# A minibinder against a DUF2147 domain-containing protein

The target, a DUF2147 domain-containing protein from Weeksellaceae: MKKNWLLFLLLCSIAISAQYSEDDVLGKWIAEDRSVAVEVFKVNQNFRAKVVWFDDRLGSGIPMHERKDTDNPNPKLRHRKIIGMEILEGLKYKPGSQSWENGKIYDATSGRYWDSSARITKTGLLKVRGYWKFKWIGKTMTFIKINESSFTKK

The starting binder, 89 residues long: SSDEEFLDLLRKYGVDEKSREEMLELFREQIEIGKKKNDNPKKIKILEQILDILKSKGDPNLKDLIKFFKGAIHFYEVSGDFFKSVAQQ

Folding the sequences together gives this model.
């Protein structure tokens, strides 16, 4: 009786521990340093992300909902509000690698898009990489999944 | 030396001397910096892989390869931390 229960628990653990589906990336994520939060959403099998919050004590100090991309090297983009800005787009899920690939990431510092990929670690962290030409020429940012009640209670 | 062997390879494929000098300086500088800082082994491996590309068969286009490395350096110089960049505005 007890041996069969332990076997059942082990099998359940194995079945659960290694699996992320393509929709596990959806929802709200906050950077590890709590500087910015994004919402990942899906449109026609493409994954995109928009800024939903950032620490407005950083940078100019202008309140979050009023702040614009004013220091963008491209003057045509300087009028855009930061909140609601789509930073990730075009990511497609690849089941073989359990990753989201072939996207674009917007970089407000350079005013341009870079290539992008993302993955979720075994501990549930979202790692988003922006790169030029090849993934090894790039930078990675790490995000923690947010419970919406925790985020809004801040 | 490994530098002279590299220069001889570039001469074999007809790359001009100014382009060879720029490329040699780029590789040596980046490898030396990485080793002195006890840098990430993956970064050193990347620099070595670039060297291997230069030794690839055929007529290597050194100007395109220098343009590639300048683009990689440019990416690190001008890019921010993507999502964090918006909080810095």
């Amino acid at each position: 009786m007890k041996k069969n229960w332990l076997l059942f628990l082990l099998l359940c653990s194995i079945a659960i521990s290694a699996q992320y589906s393509e929709d596990d990336v959806l929802g709200k994520w906050i950077a590890e340093d709590r500087s910015v939060a994004v919402e990942v959403f899906k449109v026609n099998q493409n994954f995109r992300a928009k800024v939903v919050w950032f620490d407005d004590r950083l940078g100019s100090g202008i309140p979050m909902h009023e702040r614009k991309d004013t220091d963008n090297p491209n003057p045509k983009l300087r009028h855009r509000k930061i909140i609601g800005m789509e930073i990730l787009e075009g990511l497609k899920y690849k089941p073989g690698s359990q990753s989201w690939e072939n996207g674009k990431i917007y970089d407000a510092t350079s005013g341009r898009y870079w290539d992008s990929s993302a993955r979720i670690t075994k501990t549930g962290l979202l790692k988003v990489r922006g790169y030029w030409k090849f993934k090894w020429i790039g930078k990675t940012m790490t995000f923690i999944k947010i419970n919406e009640s925790s985020f809004t209670k801040k | 030396s490994s530098d002279e062997e590299f220069l001889d390879l570039l001469r074999k494929y007809g790359v001009d001397e100014k382009s060879r000098e720029e490329m040699l300086e780029l590789f040596r500088e980046q490898i030396e910096i990485g080793k002195k800082k006890n840098d990430n082994p993956k970064k050193i491996k990347i620099l070595e892989q670039i060297l291997d590309i230069l030794k690839s068969k055929g007529d290597p286009n050194l100007k395109d390869l220098i343009k590639f490395f300048k683009g990689a350096i440019h990416f690190y110089e001008v890019s921010g931390d993507f999502f964090k960049s918006v909080a810095q505005q």

At the site, binder helix 4 lies against the target's Trp114 and its loop from Trp132 to Ile137. The binder's next loop meets target Asp107 and Lys139, and helix 5 reaches a hydrophobic patch around target Ile87, Met141 and Phe143. All structures and binding effects described here are computed predictions, and none has been measured.

Each candidate makes replacements in the current lead, initially the starting binder, and is compared with it.

## Helix 4 and the target's aromatic loop

The first candidate is Phe68Leu + Gln88Glu. Phe68 rests against target Trp132, Lys133, Phe134, Trp136 and Ile137, while Gln88 grazes target Leu58 and Gly59. With this pair, the binder may well bind less avidly, as predicted. No reliable pose emerges. Leucine may cover the aromatic loop less well than a ring, though the replacements are not tested separately.

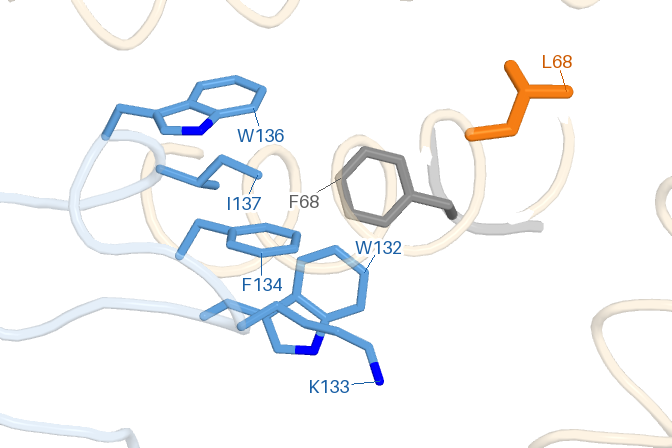
Phe68Leu, laid onto the earlier pose, beside target Trp132, Phe134 and Trp136, with the old side chain gray, the new one orange and target residues blue. These views use one predicted model apiece and draw its polar contacts as dashes; a bond that most other predictions lack is treated as absent in the text.

Next comes Phe75Tyr + Val78Ile. Phe75 contacts target Trp114, Tyr131, Trp132, Ile137 and Gly138, and Val78 touches target Ser110 and Trp114. Set against the current lead, the variant's predicted binding is inferior, and its placement is uncertain. An added hydroxyl or an extra carbon could each crowd a close fit.

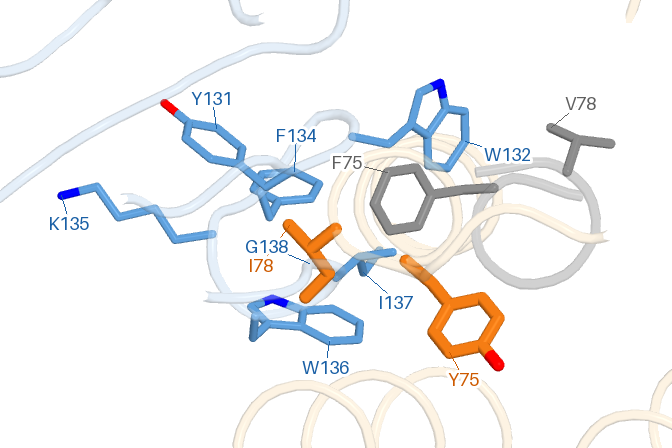
Phe75Tyr + Val78Ile, laid onto the earlier pose, with target Tyr131, Trp132 and Ile137.

Gly71Tyr replaces a glycine that only brushes target Trp132. Carrying it, the binder is predicted to be impaired in binding, again without a dependable pose. The bare glycine probably lets the helix approach the tryptophan, leaving little room for a ring.

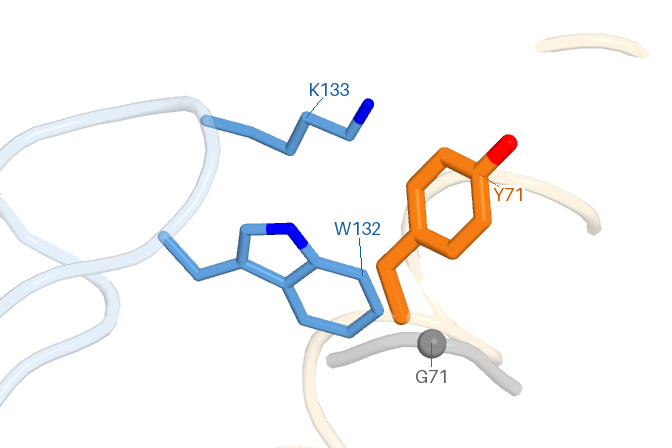
Gly71Tyr near target Trp132 and Lys133.

## Helix 5 and the face of helix 4

In Phe83Pro + Gln88Glu, the outgoing phenylalanine contacts target Val38, Ile87, Leu88, Ile105, Met141 and Phe143, and the glutamine sits lightly by target Leu58 and Gly59. With both installed, the design is expected to prove a far superior binder, and it becomes the current lead.

Pro83 keeps target Ile87, Met141 and Phe143, while Glu88 skims target Gly59 and Thr109. Target Trp136 exchanges binder Ile46 and Ile50 for Phe6 and Phe27, and binder Ser85 loses its hydrogen bond to target Thr109. Proline suits the start of a helix and may stiffen helix 5, but the gain belongs to the pair.

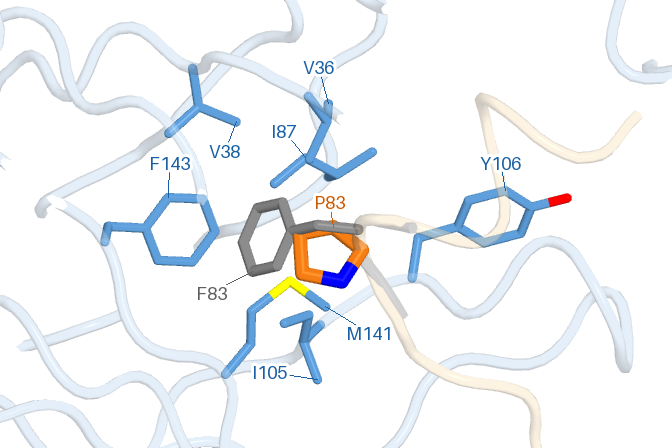
Phe83Pro with target Ile87, Ile105, Met141 and Phe143.

His74Phe alters a helix 4 residue with no stable target contact. Introduced into this binder, it is a major setback for predicted binding. The model finds no convincing pose, and the contacts offer no explanation.

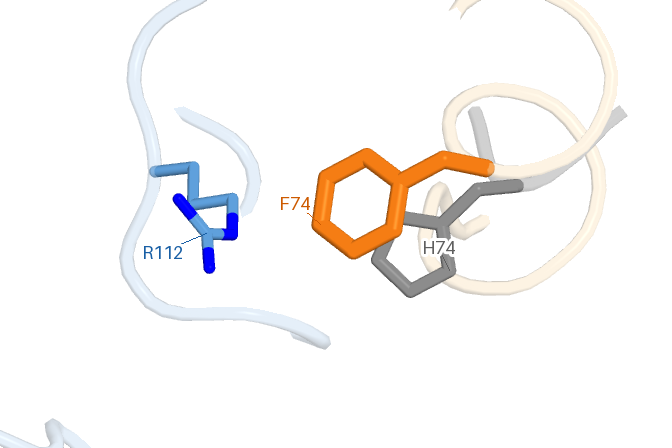
His74Phe beside target Arg112.

Ala72Ser changes a methyl group that sits against target Trp132 and Ile137. If the binder takes it on, its predicted engagement will likely be badly impaired. The pose becomes uncertain, plausibly because a hydroxyl is poorly accommodated between nonpolar side chains.

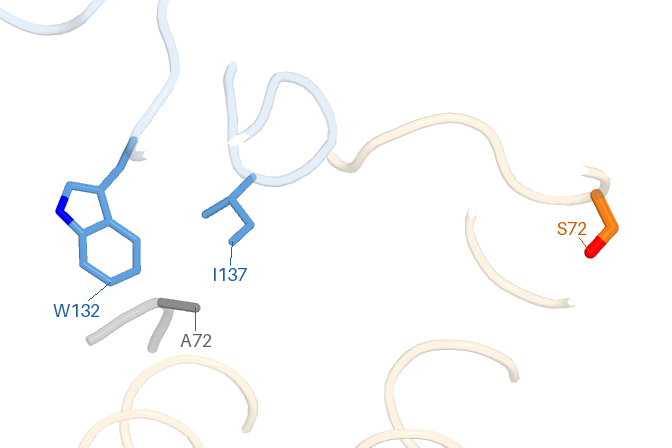
Ala72Ser, laid onto the earlier pose, with target Trp132 and Ile137.

Ala72Asn replaces the same alanine beside target Trp132 and Ile137. With asparagine, the binder is expected to bind far less avidly, and it too lacks a trustworthy pose. Both results suggest that this spot resists added polarity or bulk.

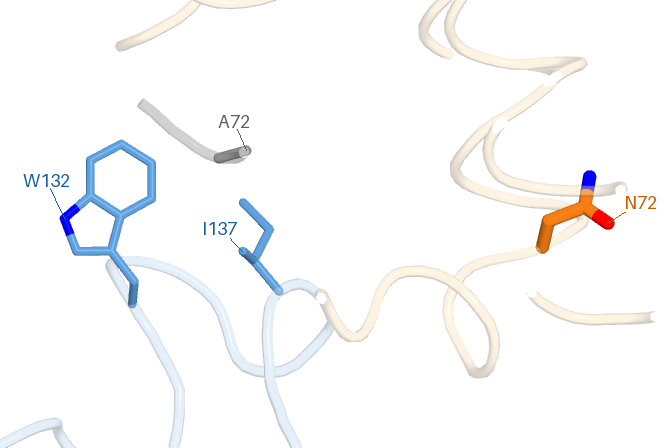
Ala72Asn, laid onto the earlier pose, with target Trp132 and Ile137.

Phe69Tyr + Glu88Asp changes a ring lying on target Trp136 and an acid grazing target Gly59 and Thr109. Set against the current lead, its computed binding is about the same, so neither replacement is kept. Tyr69 hardly reaches Trp136, but binder Leu9 now does, perhaps compensating. Asp88 keeps the glutamate's light contacts.

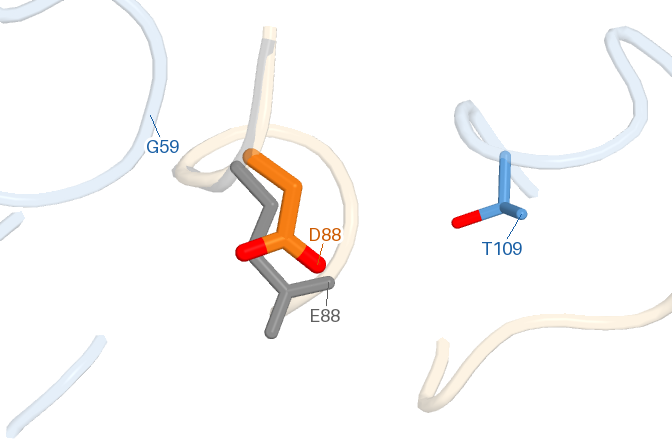
Glu88Asp near target Gly59 and Thr109.

Pro83Leu replaces the proline resting on target Ile87, Met141 and Phe143. Carrying it, the binder is severely impaired in predicted binding. Leucine retains those partners and adds target Ile105, although binder Phe75 loses target Lys139 and binder Val86 loses target Ala108. Like the original phenylalanine, leucine reaches more of the patch yet belongs to a poorer design, so proline's compactness or backbone geometry probably matters more than coverage.

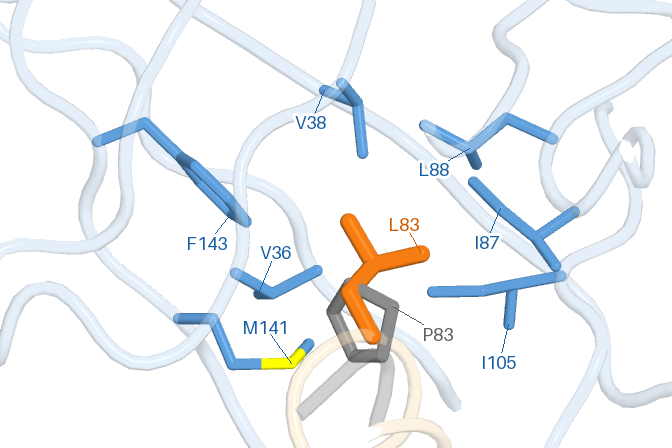
Pro83Leu with target Ile87, Ile105, Met141 and Phe143.

Tyr76Phe + Ser79Ala removes both hydroxyls. Tyr76 hydrogen-bonds to the target backbone at Trp136 and Gly138 and touches Ile137 and Lys139. Ser79 rests on target Trp114 and bonds to Lys139 through side chain and backbone. With these installed, the design is expected to prove a much inferior binder.

The pose shifts. Phe76 spreads onto target Trp114 and Trp132, Ala79 keeps only its backbone bond, and binder Phe68 leaves target Lys133 and Phe134. The hydroxyls may hold the helix in register, though their separate contributions are unknown.

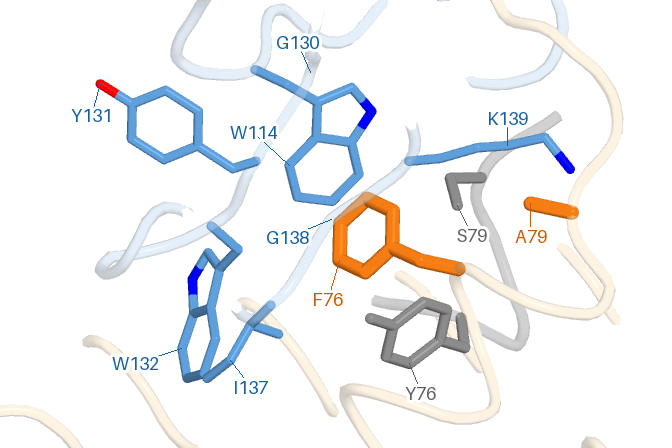
Tyr76Phe + Ser79Ala with target Trp114, Gly138 and Lys139.

## Helices 1 and 2 and the edges of the site

Asp3Glu lengthens a helix 1 residue that makes no lasting target contact. Introduced into this binder, it is an improvement for predicted binding and joins the current lead. Glu3 also stays clear of the target. Elsewhere, binder Ser2 meets target Trp136, binder Asn38 hydrogen-bonds to the backbone of target Thr140, and binder Asn40 bonds to target Lys139, while binder Val86 loses target Ala108. The effect seems indirect, possibly reflecting glutamate's greater preference for helices.

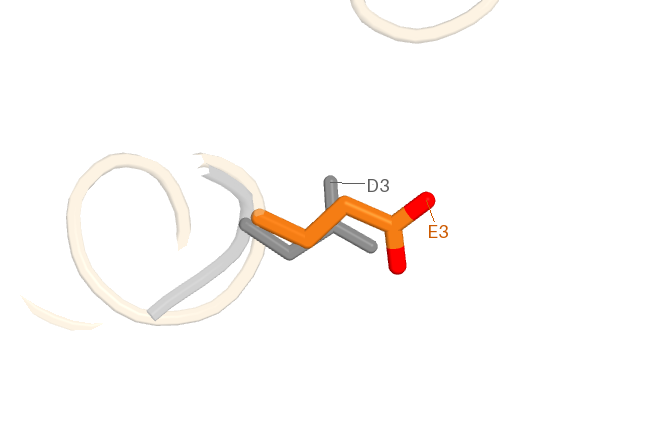
Asp3Glu, with no target residue close enough to be drawn.

In Glu21Lys + His74Phe, the glutamate has no regular target partner, and the histidine now just reaches target Arg112. If the binder takes on both, its modelled engagement will likely be preserved, and the current lead stands. Lys21 makes no steady contact, while Phe74 lies against Arg112. Phe74 was costly earlier, so its effect appears to depend on context, whether Glu3, Lys21 or both.

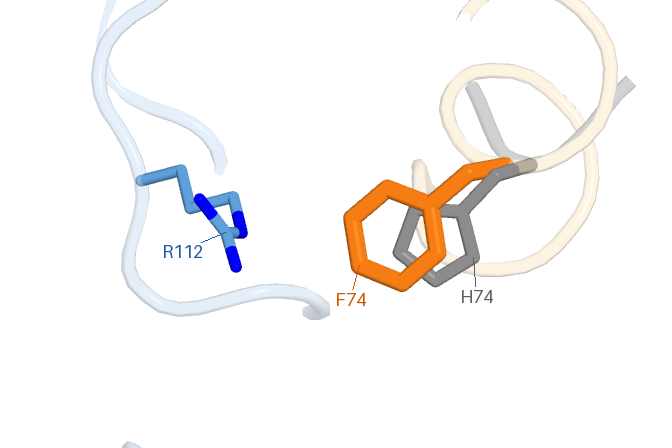
His74Phe next to target Arg112.

Phe27Ile + Val78Gln replaces a ring on target Trp136 and a valine on target Ser110 and Trp114. With this pair, the binder may well bind far less avidly, according to the prediction. Ile27 no longer holds Trp136, and Gln78 gives up Trp114 for faint contacts around target Ser110 and Arg112. Either loss of nonpolar packing could be responsible.

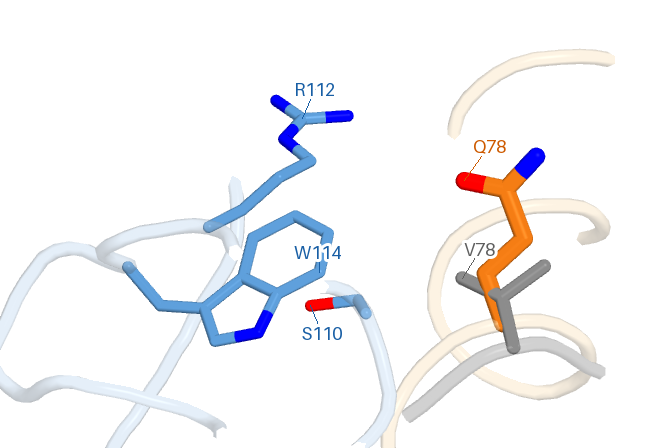
Val78Gln with target Ser110, Arg112 and Trp114.

## The polar contacts of helix 5 and the binder's loops

Phe27Leu + Ser85Lys changes that same partner of target Trp136, plus a serine hydrogen-bonded to target Asp107 and the Ala108 backbone. Set against the current lead, its predicted binding is far inferior.

Leu27 loses Trp136, as do binder Ser2 and Phe6. Lys85 trades the serine's bonds for a salt bridge to target Asp71 and packing on Ala108 and Thr109, while binder Asp81 comes near the like-charged target Asp33. The new salt bridge apparently cannot offset these changes.

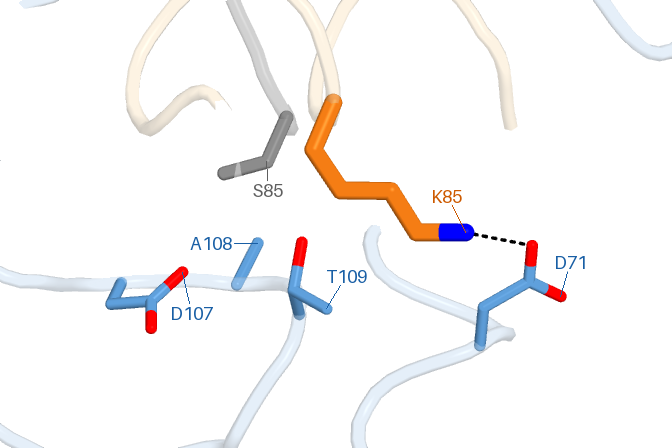
Ser85Lys with target Asp71, Asp107, Ala108 and Thr109.

Ser85Glu changes only the serine bonded to target Asp107 and Ala108. Carrying it, the binder is greatly impaired in computed binding. Glu85 finds no steady partner, and binder Ser79 loses its side-chain bond to target Lys139. Repulsion from Asp107 may contribute, but the result with lysine hints that a long side chain of either charge fits poorly.

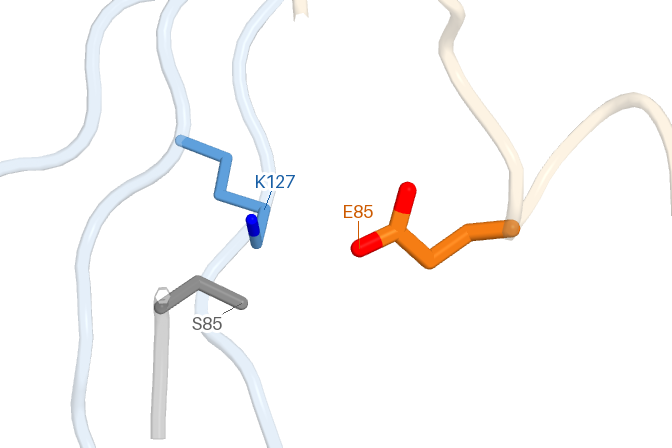
Ser85Glu, with the old binder laid onto the new pose, and target Lys127.

Gly80Ser adds a side chain where the binder's backbone hydrogen-bonds to target Asp107 and Lys139. With it installed, the design is expected to prove a roughly equivalent binder, and the replacement is not kept. Ser80 retains those bonds, touches target Thr109 and adds a bond to Asp107, while binder Ser85 loses its own. One serine may simply stand in for the other.

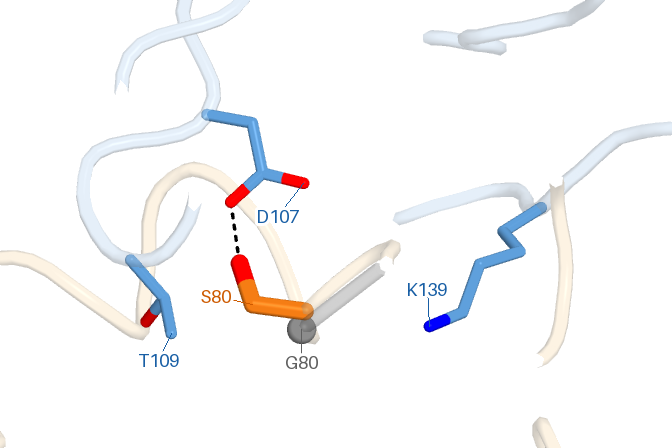
Gly80Ser with target Asp107, Thr109 and Lys139.

Asn38His replaces a loop residue that touches target Lys139 and hydrogen-bonds to the Thr140 backbone. Introduced into this binder, it is a neutral change for predicted binding and is not carried forward. Histidine keeps both interactions and leans on Thr140, while binder Lys43 loses its bond to the backbone of target Gly138. Either polar side chain seems able to serve here.

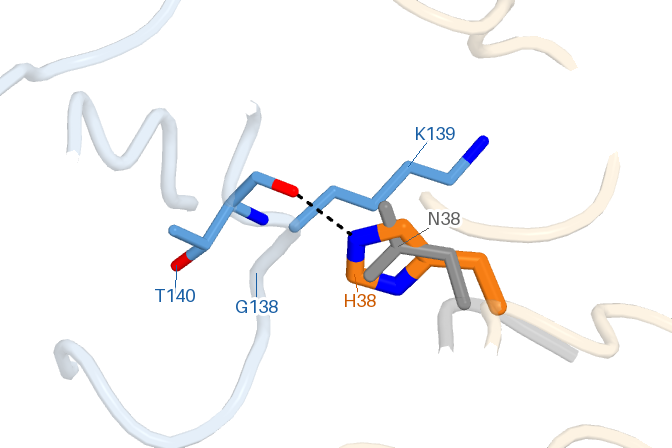
Asn38His with target Gly138, Lys139 and Thr140.

## What the target wants from a binder

The best design carries Asp3Glu + Phe83Pro + Gln88Glu. It has a confidently modelled interface and is predicted to bind far better than the starting binder.

Its sequence: SSEEEFLDLLRKYGVDEKSREEMLELFREQIEIGKKKNDNPKKIKILEQILDILKSKGDPNLKDLIKFFKGAIHFYEVSGDFPKSVAEQ

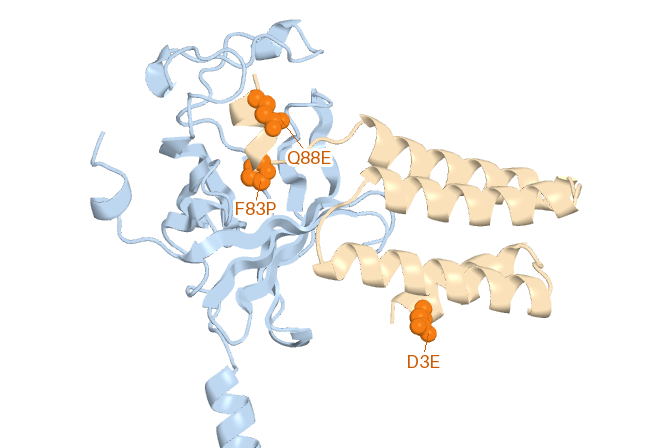
The final complex, with the target pale blue, the binder pale orange and side chains that differ from the start as orange spheres.

The predictions favor a close nonpolar fit against the target's tryptophans: rings at binder positions 27, 68 and 75, valine at 78, and very small residues at 71 and 72. The evidence for 27, 68, 75 and 78 comes only from paired replacements. Binder Phe82 also packs against target Ile105 and Trp114, but is never varied.

The favored polar contacts come from the hydroxyls of binder Tyr76 and Ser79, tested together, near target Gly138 and Lys139, and from a short serine at 85 beside target Asp107. Proline is preferred at binder position 83, and glutamate over aspartate at 3. Binder positions 38, 69, 80 and 88 tolerate the modest changes tried.

The predictions argue against bulk at 71, polar groups at 72, long charged side chains at 85, and trading Pro83 for a larger hydrophobic residue merely to gain contacts.